# Side-chain changes in a minibinder against FAM96A

The target was FAM96A, a MIP18 family protein from Dictyostelia. The sequence used may represent one domain of it.

Target sequence: MIMNYNVIDKIDVFDIIRHIKDPEFPKTLEELKVVNEDWITVIDNNDINDSDDINNNNNENYKGYCFIKILFQPTVPHCHLAPTIALCIREKIKEYLPKRSKIEIYIKKGTHQTEDEINKQINDKERIIAALENPEIFQLVKKCIKEDDY

Starting sequence of the 64-residue binder: SNEERERQIREAVQRFINSLQNLMVKISIRAGPSGKLTEEDKRKALEQLEYIVERFIRDLEAVQ

This is the structural model for those sequences.
């Protein structure tokens, strides 16, 4: 059986999230150094499989799942932006990545210890769903992740 | 000029509005499905609101 996969790696994920607009400034998350390719880990079950077969045959999107871990670093020491940025990253990957994924998002560790509680909250599925049910929050997130700006 | 002063004011107001929207997101995520905040959650939200207001005042003081 010949399997042909679109294997997702950290560069693919970074290309999706690098252009997200910061929720307060007219700059992207890459420009503000909030995200970095080196802070992304992707485990696609086909990453480890040797794909040196020159005939990569993709009959169907058989793999419906990959694991993605993303660290990000907010630009300011207060953390009010961090939940919005985390929602933006999660929603853009959901919309643009061609595979289903489990996504974990963490504030990159620093000397300020509120990160642990925020990191738990931004990975809590019930809290994420409840927040995005608010149309004002959903609209804010959609605005930040939209690529086609006039 | 009046045009530059008005632009600086509009930018300060927009930053303030954006900050309040992001605080709303933080509060919603913290409250979760229950919609309830602990007393410590409320205190932390107030501290962040105070910071946002102070930044807005400083932005306005810097106009012209």
């Amino acid at each position: 059986m010949i399997m042909n996969y679109n294997v997702i790696d950290k560069i693919d994920v970074f290309d999706i999230i690098r252009h997200i607009k910061d929720p307060e400034f007219p700059k992207t998350l890459e420009e503000l150094k909030v995200v970095n390719e080196d802070w992304i880990t992707v485990i696609d079950n086909n990453d480890i499989n040797d794909s040196d077969d020159i005939n990569n045959n993709n009959n169907e999107n058989y793999k419906g799942y990959c694991f993605i871990k993303i660290l990000f670093q907010p630009t300011v020491p207060h953390c009010h932006l961090a939940p919005t940025i985390a929602l933006c990253i999660r929603e853009k990957i959901k919309e643009y990545l061609p595979k289903r994924s489990k996504i974990e998002i963490y504030i990159k560790k620093g000397t300020h210890q509120t990160e642990d509680e925020i990191n738990k909250q931004i990975n809590d599925k019930e809290r994420i769903i409840a927040a995005l049910e608010n149309p004002e929050i959903f609209q804010l997130v959609k605005k930040c992740i939209k690529e086609d700006d006039y | 000029s009046n045009e530059e002063r008005e632009r600086q004011i509009r930018e300060a107001v927009q930053r303030f509005i954006n900050s309040l929207q992001n605080l709303m997101v933080k509060i919603s995520i913290r409250a979760g499905p229950s919609g309830k905040l602990t007393e410590e959650d409320k205190r932390k939200a107030l501290e962040q609101l105070e910071y946002i207001v102070e930044r807005f005042i400083r932005d306005l003081e810097a106009v012209q």

The site combined target loops carrying P23, E24 and H78 to H80 with a helical surface that included P83, T84, L87, R127, A130, A131 and I137. The binder's first helix lay across this site, the following loop reached target E126, R127 and A130, and the second helix added polar contacts.

All structures and binding effects described here were predicted by computation, not measured in a laboratory. Each design was made by mutating the best binder so far, called the parent sequence, and was compared with it.

## 1. N18K and P33R

Together, N18K and P33R sharply decreased predicted affinity. In the parent sequence, first-helix N18 rested against target E24, and loop residue P33 against target E126, R127 and A130. The variant could not be placed reliably. Putting positive charges near glutamates looks attractive, but replacing proline may have loosened the loop. Neither mutation was tested alone.

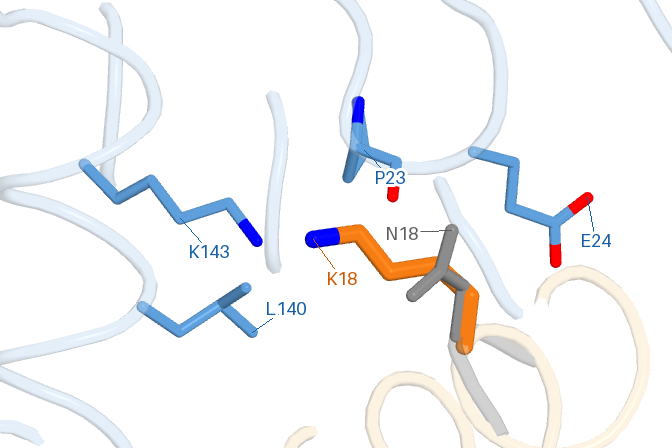
N18K overlaid on the parent pose near target P23, E24 and L140, with the old side chain gray, the new one orange and target residues blue. Dashes in these pictures mark polar contacts in a single prediction; a bond that most other predictions lack is treated as absent in the text.

## 2. I29R and R55L

The modelled interaction became much weaker with I29R and R55L. Binder I29, on the first helix, had nestled among target P83, L87, Q121 and A131, while second-helix R55 formed a salt bridge with target E24. No dependable pose emerged. Putting a charge into a largely nonpolar patch, removing the salt bridge, or both could have been responsible.

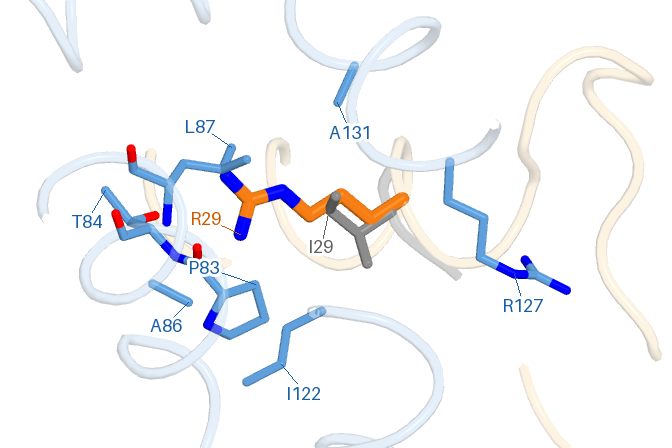
I29R overlaid on the parent pose among target P83, L87, R127 and A131.

## 3. M24N

M24N was predicted to diminish binding greatly. This first-helix methionine had only grazed target N134, E136 and I137, so its contacts did not explain why the variant lacked a convincing pose. Asparagine favors helices less than methionine does, and may have unsettled the binder itself.

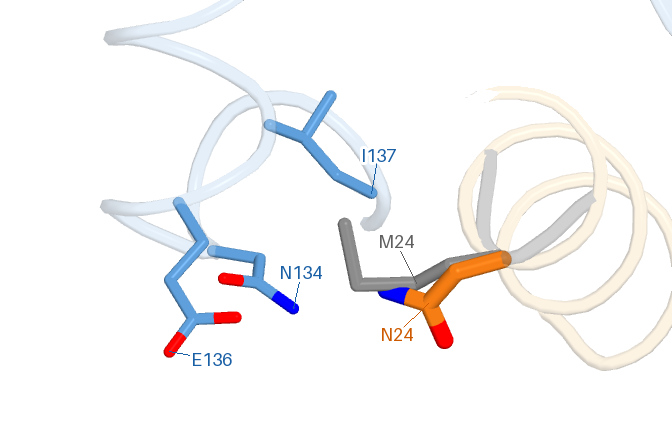
M24N overlaid on the parent pose beside target N134, E136 and I137.

## 4. I29N and R30Y

Combining I29N with R30Y left predicted affinity about the same. Both original residues had made backbone hydrogen bonds to target R127. Binder I29 also occupied the nonpolar patch, and R30 paired with target E117. Neither replacement kept a steady contact, and the binder adopted a different pose, so the tie said little about what the original arrangement tolerated. The parent sequence was kept.

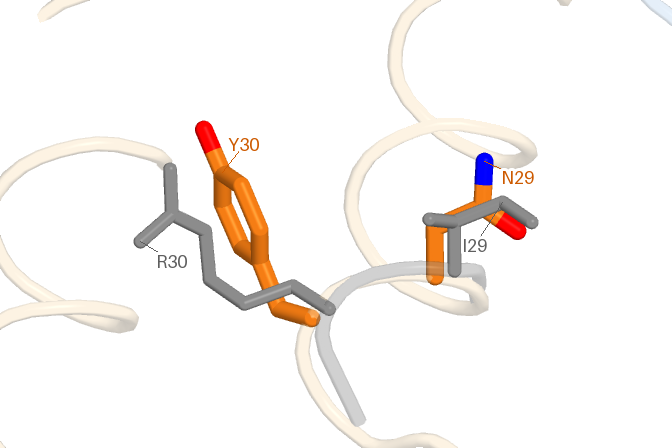
I29N and R30Y with the old binder overlaid on the new pose, and no target residue near enough to draw.

## 5. A31L

Predicted affinity was lower with A31L. The alanine, at the end of the binder's first helix, had just brushed target R127. Leucine offered more surface, but the variant had no trustworthy placement, perhaps because there was little room where the helix turned into the loop.

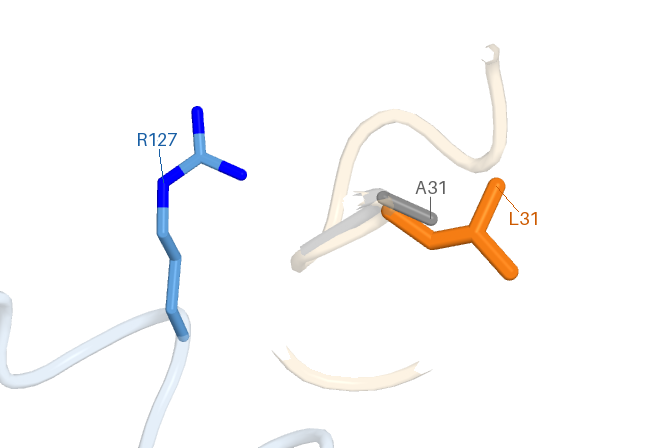
A31L next to target R127.

## 6. S28F and P33F

S28F with P33F made the modelled interaction far weaker. First-helix S28 had lightly touched target A131 and I137, and binder P33 had leaned on target E126, R127 and A130. The new pose was uncertain. Either aromatic ring may have been too bulky, and the loop again lost proline's rigidity.

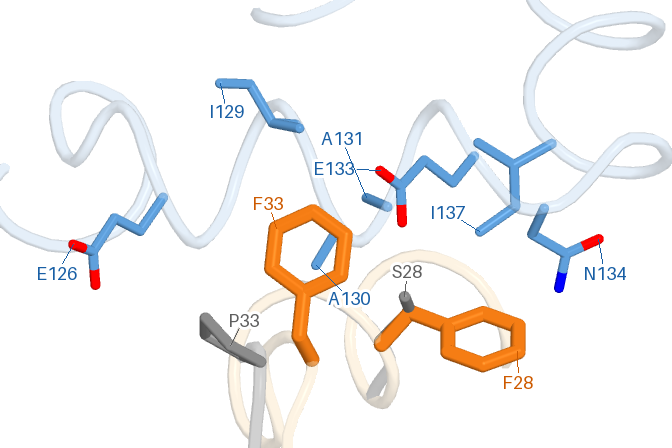
S28F and P33F overlaid on the parent pose near target E126, A130, A131 and I137.

## 7. S19R and N22D

A large decrease in predicted affinity followed S19R and N22D, both on the first helix. Binder S19 had hydrogen-bonded to target E24. Binder N22 had sat among target P23, H80, L81 and T84, hydrogen-bonding to the threonine. With no reliable pose, the cause remained open: arginine is much longer than serine, and aspartate trades asparagine's hydrogen-bond donor for a charge that is costly to bury.

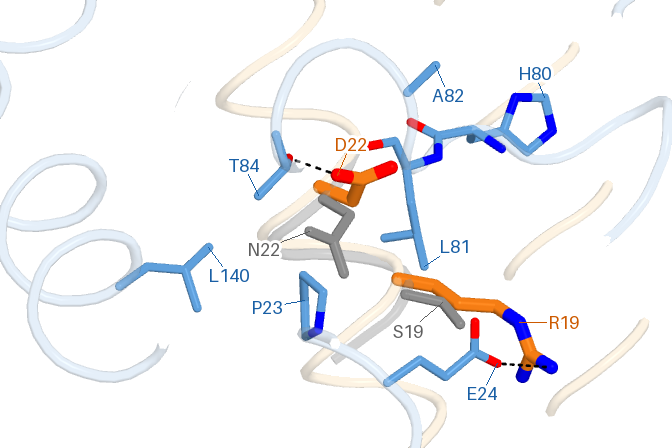
S19R and N22D near target P23, E24, H80, L81 and T84.

## 8. L23F and Q48E

Predicted affinity increased with L23F and Q48E, and this design became the parent sequence. First-helix L23 had skimmed target H80, and second-helix Q48 had skimmed target C79 and H80. Neither new side chain held a steady target contact, and binder N22 lost its packing against target H80. The contacts therefore did not explain the gain, and neither mutation could be credited alone.

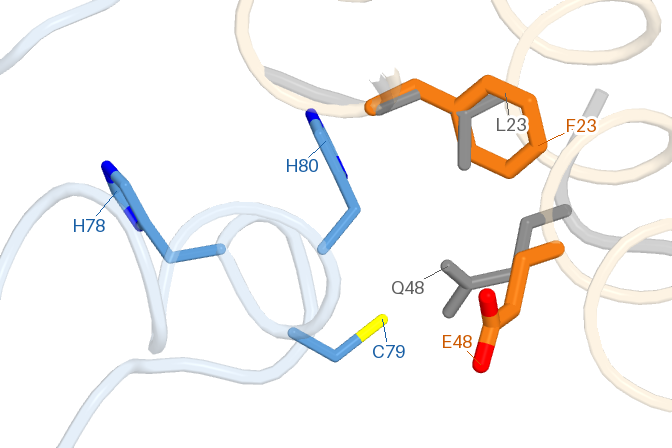
L23F and Q48E near target H78, C79 and H80.

## 9. N22S and V25A

N22S plus V25A gave much lower predicted affinity. Binder N22 had fitted against target P23, L81 and T84, while V25, one helical turn along, met target P83, T84 and I137. The variant found no dependable position. Shortening both side chains probably left gaps at the center of the interface, and serine may not have reached the hydrogen-bond partner, target T84.

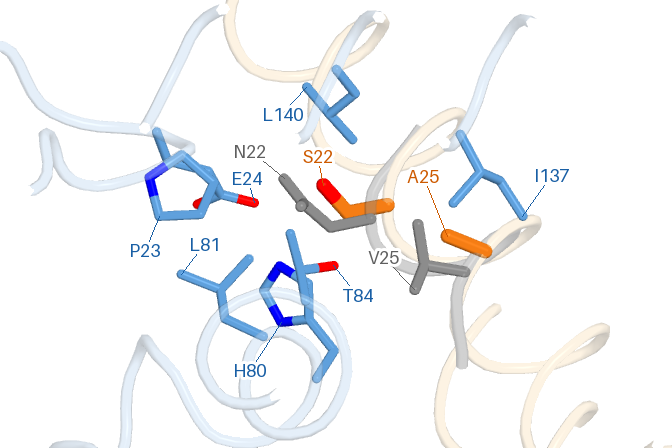
N22S and V25A overlaid on the parent pose near target P23, L81, T84 and I137.

## 10. G32W

With G32W, the modelled interaction weakened greatly. The binder's loop glycine had made only glancing contact with target R127 and A130, and the tryptophan variant could not be placed with confidence. Glycine permits backbone angles that other residues resist, so tryptophan may have distorted the turn or crowded the target helix.

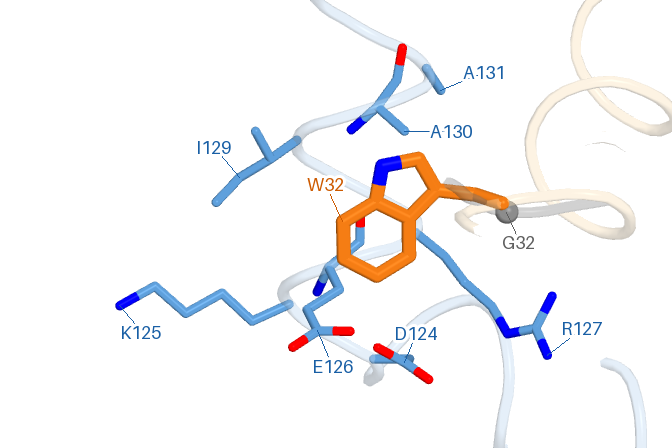
G32W overlaid on the parent pose near target E126, R127 and A130.

## 11. S19K

S19K was predicted to diminish binding severely. The binder's serine had hydrogen-bonded to target E24. Lysine could in principle form a salt bridge there, but no credible pose appeared. This suggested that a short, well-placed hydroxyl suited the position better than a long, flexible chain, even one of complementary charge.

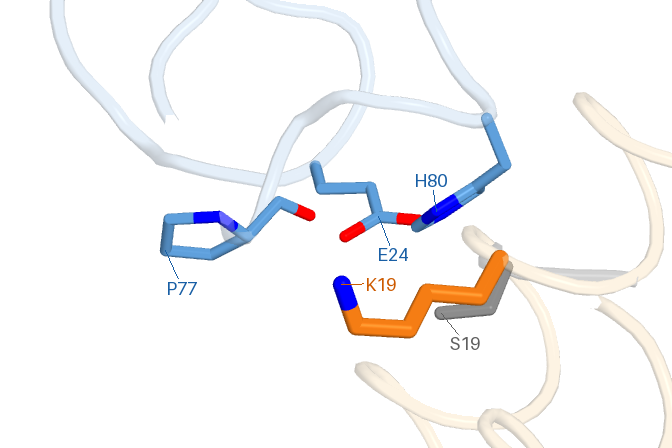
S19K overlaid on the parent pose near target E24, P77 and H80.

## 12. R30L and Y51W

Predicted affinity hardly moved with R30L and Y51W. In this parent sequence, R30 offered only a backbone hydrogen bond to target R127, which leucine preserved. On the second helix, Y51 had merely brushed target V76 and H80, whereas tryptophan lay against target V76, P77, H78 and H80 and hydrogen-bonded to H78. Binder K26, however, lost its contact with target H80, possibly offsetting the gain. Neither mutation was kept.

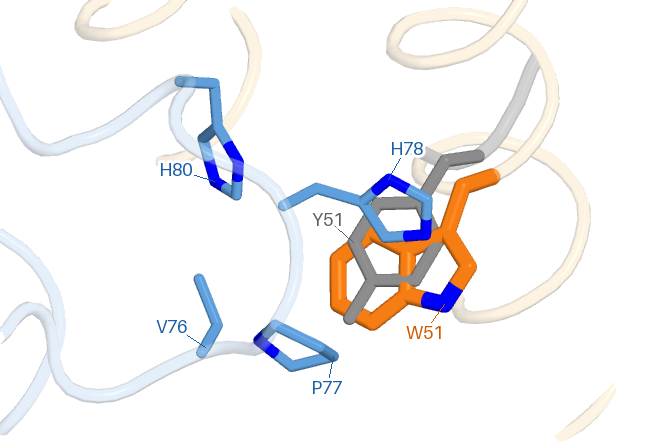
Y51W beside target V76, P77, H78 and H80.

## 13. I29F and P33L

I29F and P33L together lowered predicted affinity steeply. Binder I29 had fitted the patch around target P83, L87 and A131, and binder P33 had covered target E126, R127 and A130. Both replacements were nonpolar, yet the pose became uncertain, suggesting that size or backbone shape mattered at one or both positions.

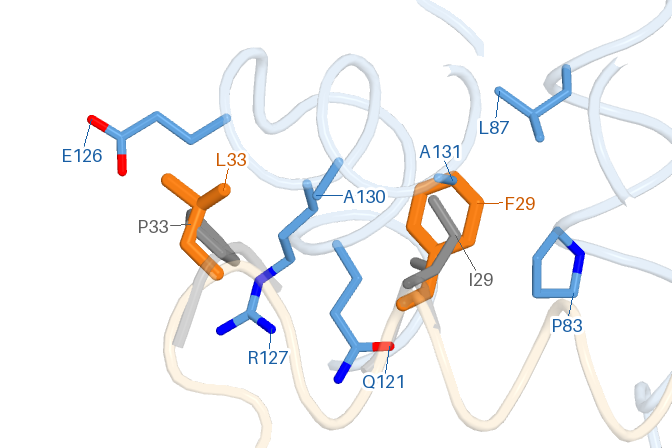
I29F and P33L near target P83, L87, R127, A130 and A131.

## 14. N22R

The single mutation N22R made the modelled interaction far weaker. The asparagine had been tucked against target P23, L81 and T84, and no reliable pose formed without it. Arginine was probably too long for that space and poorly arranged to reproduce the hydrogen bond to target T84.

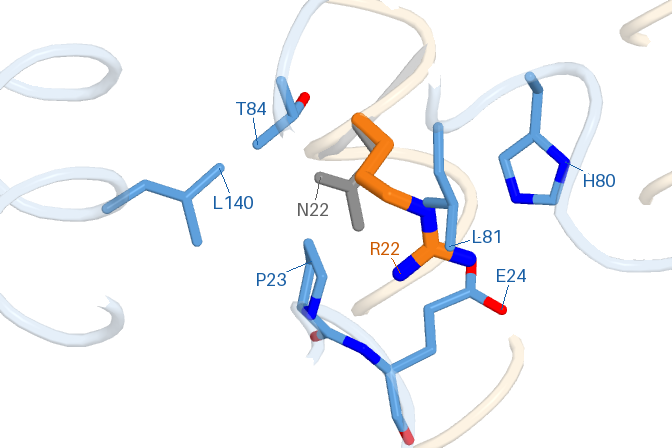
N22R overlaid on the parent pose among target P23, H80, L81 and T84.

## 15. K26I

After K26I, predicted affinity was essentially unchanged. At this first-helix position, isoleucine touched target H80 and P83 just as lysine had, suggesting that the charge was dispensable. Binder M24 gained packing against target I137, while binder I29 lost it against target P83. The parent sequence stayed in place.

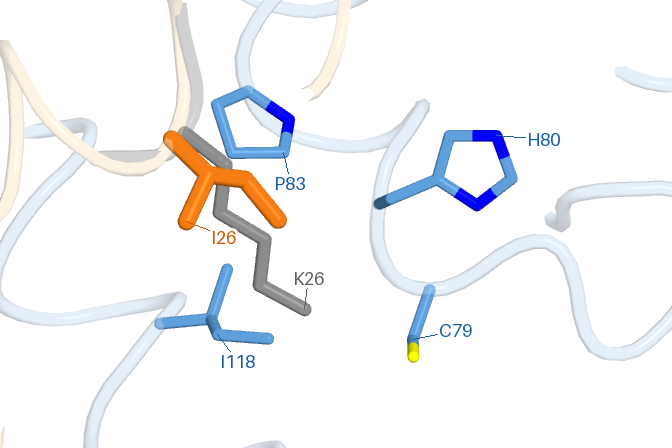
K26I near target C79, H80, P83 and I118.

## 16. N22D and I29R

Predicted affinity fell sharply with N22D and I29R. Binder N22 had hydrogen-bonded to target T84, and binder I29 had rested on the patch around target L87. The variant had no convincing pose. Each mutation put a charge where a neutral side chain had been closely packed, a plausible cost, though their effects could not be separated.

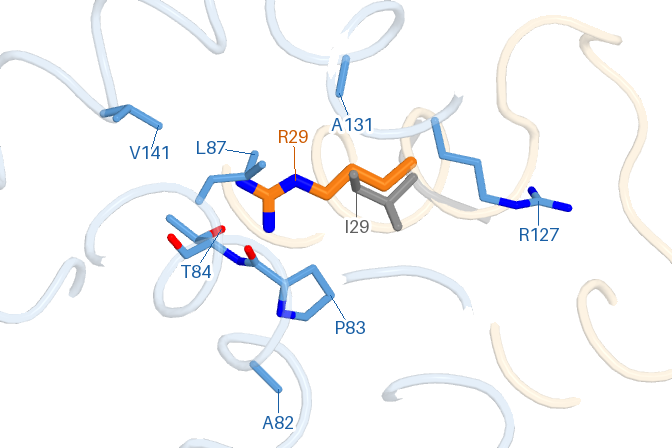
I29R overlaid on the parent pose near target P83, T84, L87 and A131.

## 17. K26L

K26L was predicted to boost binding greatly, and it was carried forward. Leucine kept lysine's contacts with target H80 and P83 and also reached target C79. Binder E48 gained hydrogen bonds to target H78 and the backbone of target C79. Binder N22 regained packing against target H80 and lost it against target T84, while keeping its hydrogen bond there.

Isoleucine had also removed the charge, without benefit, so leucine's shape probably mattered. It branches farther from the backbone and suits helices better, which may have let the target loop settle against the binder.

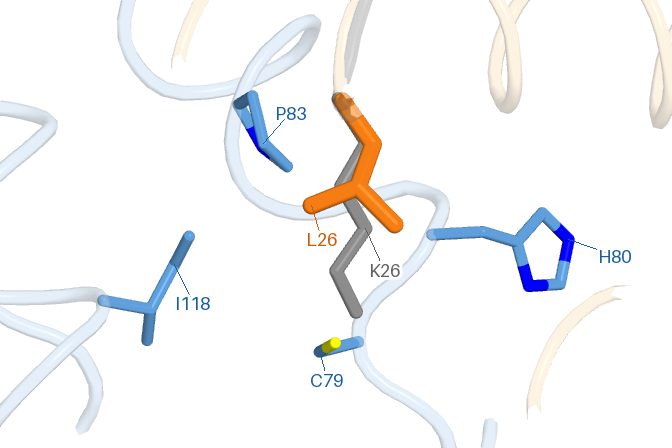
K26L near target C79, H80, P83 and I118.

## What this target wants from a binder

The best design carried L23F, K26L and Q48E. Its predicted affinity was far higher than that of the start, and its interface was modelled with confidence.

Final sequence: SNEERERQIREAVQRFINSLQNFMVLISIRAGPSGKLTEEDKRKALEELEYIVERFIRDLEAVQ

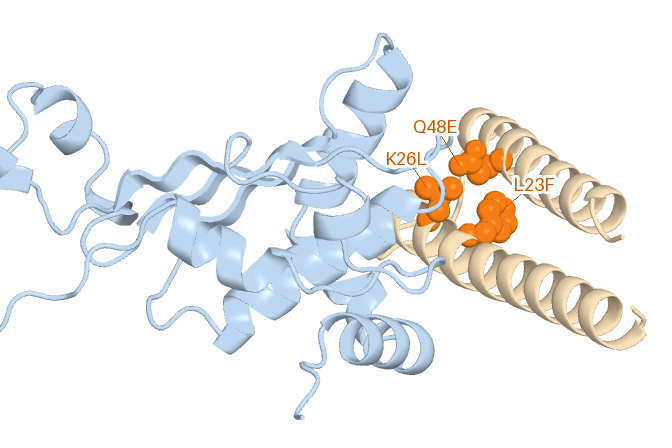
The final complex, with the target pale blue, the binder pale orange and the side chains of L23F, K26L and Q48E as orange spheres.

The predictions favored a first helix with compact, neutral polar residues followed by closely fitted aliphatic ones. Binder S19 and N22 hydrogen-bonded to target E24 and T84, respectively. Binder V25, L26 and I29 covered the surface around target P83, with leucine preferred over lysine or isoleucine at position 26. Around the binder's turn, small A31 and G32 were favored, and P33 lay against the target helix, although it was never changed alone.

On the second helix, E48 hydrogen-bonded to the target's H78 to H80 loop, Y51 and I52 packed against that loop, and R55 paired with target E24. Their individual contributions were not isolated.

The predictions argued against long positive side chains at binder positions 19 and 22, added bulk at the turn, and asparagine in place of M24. Every design with arginine or phenylalanine at binder position 29 also fared poorly, though each carried another mutation. Overall, side-chain fit appeared to matter more for predicted affinity than extra size or a nearby opposite charge.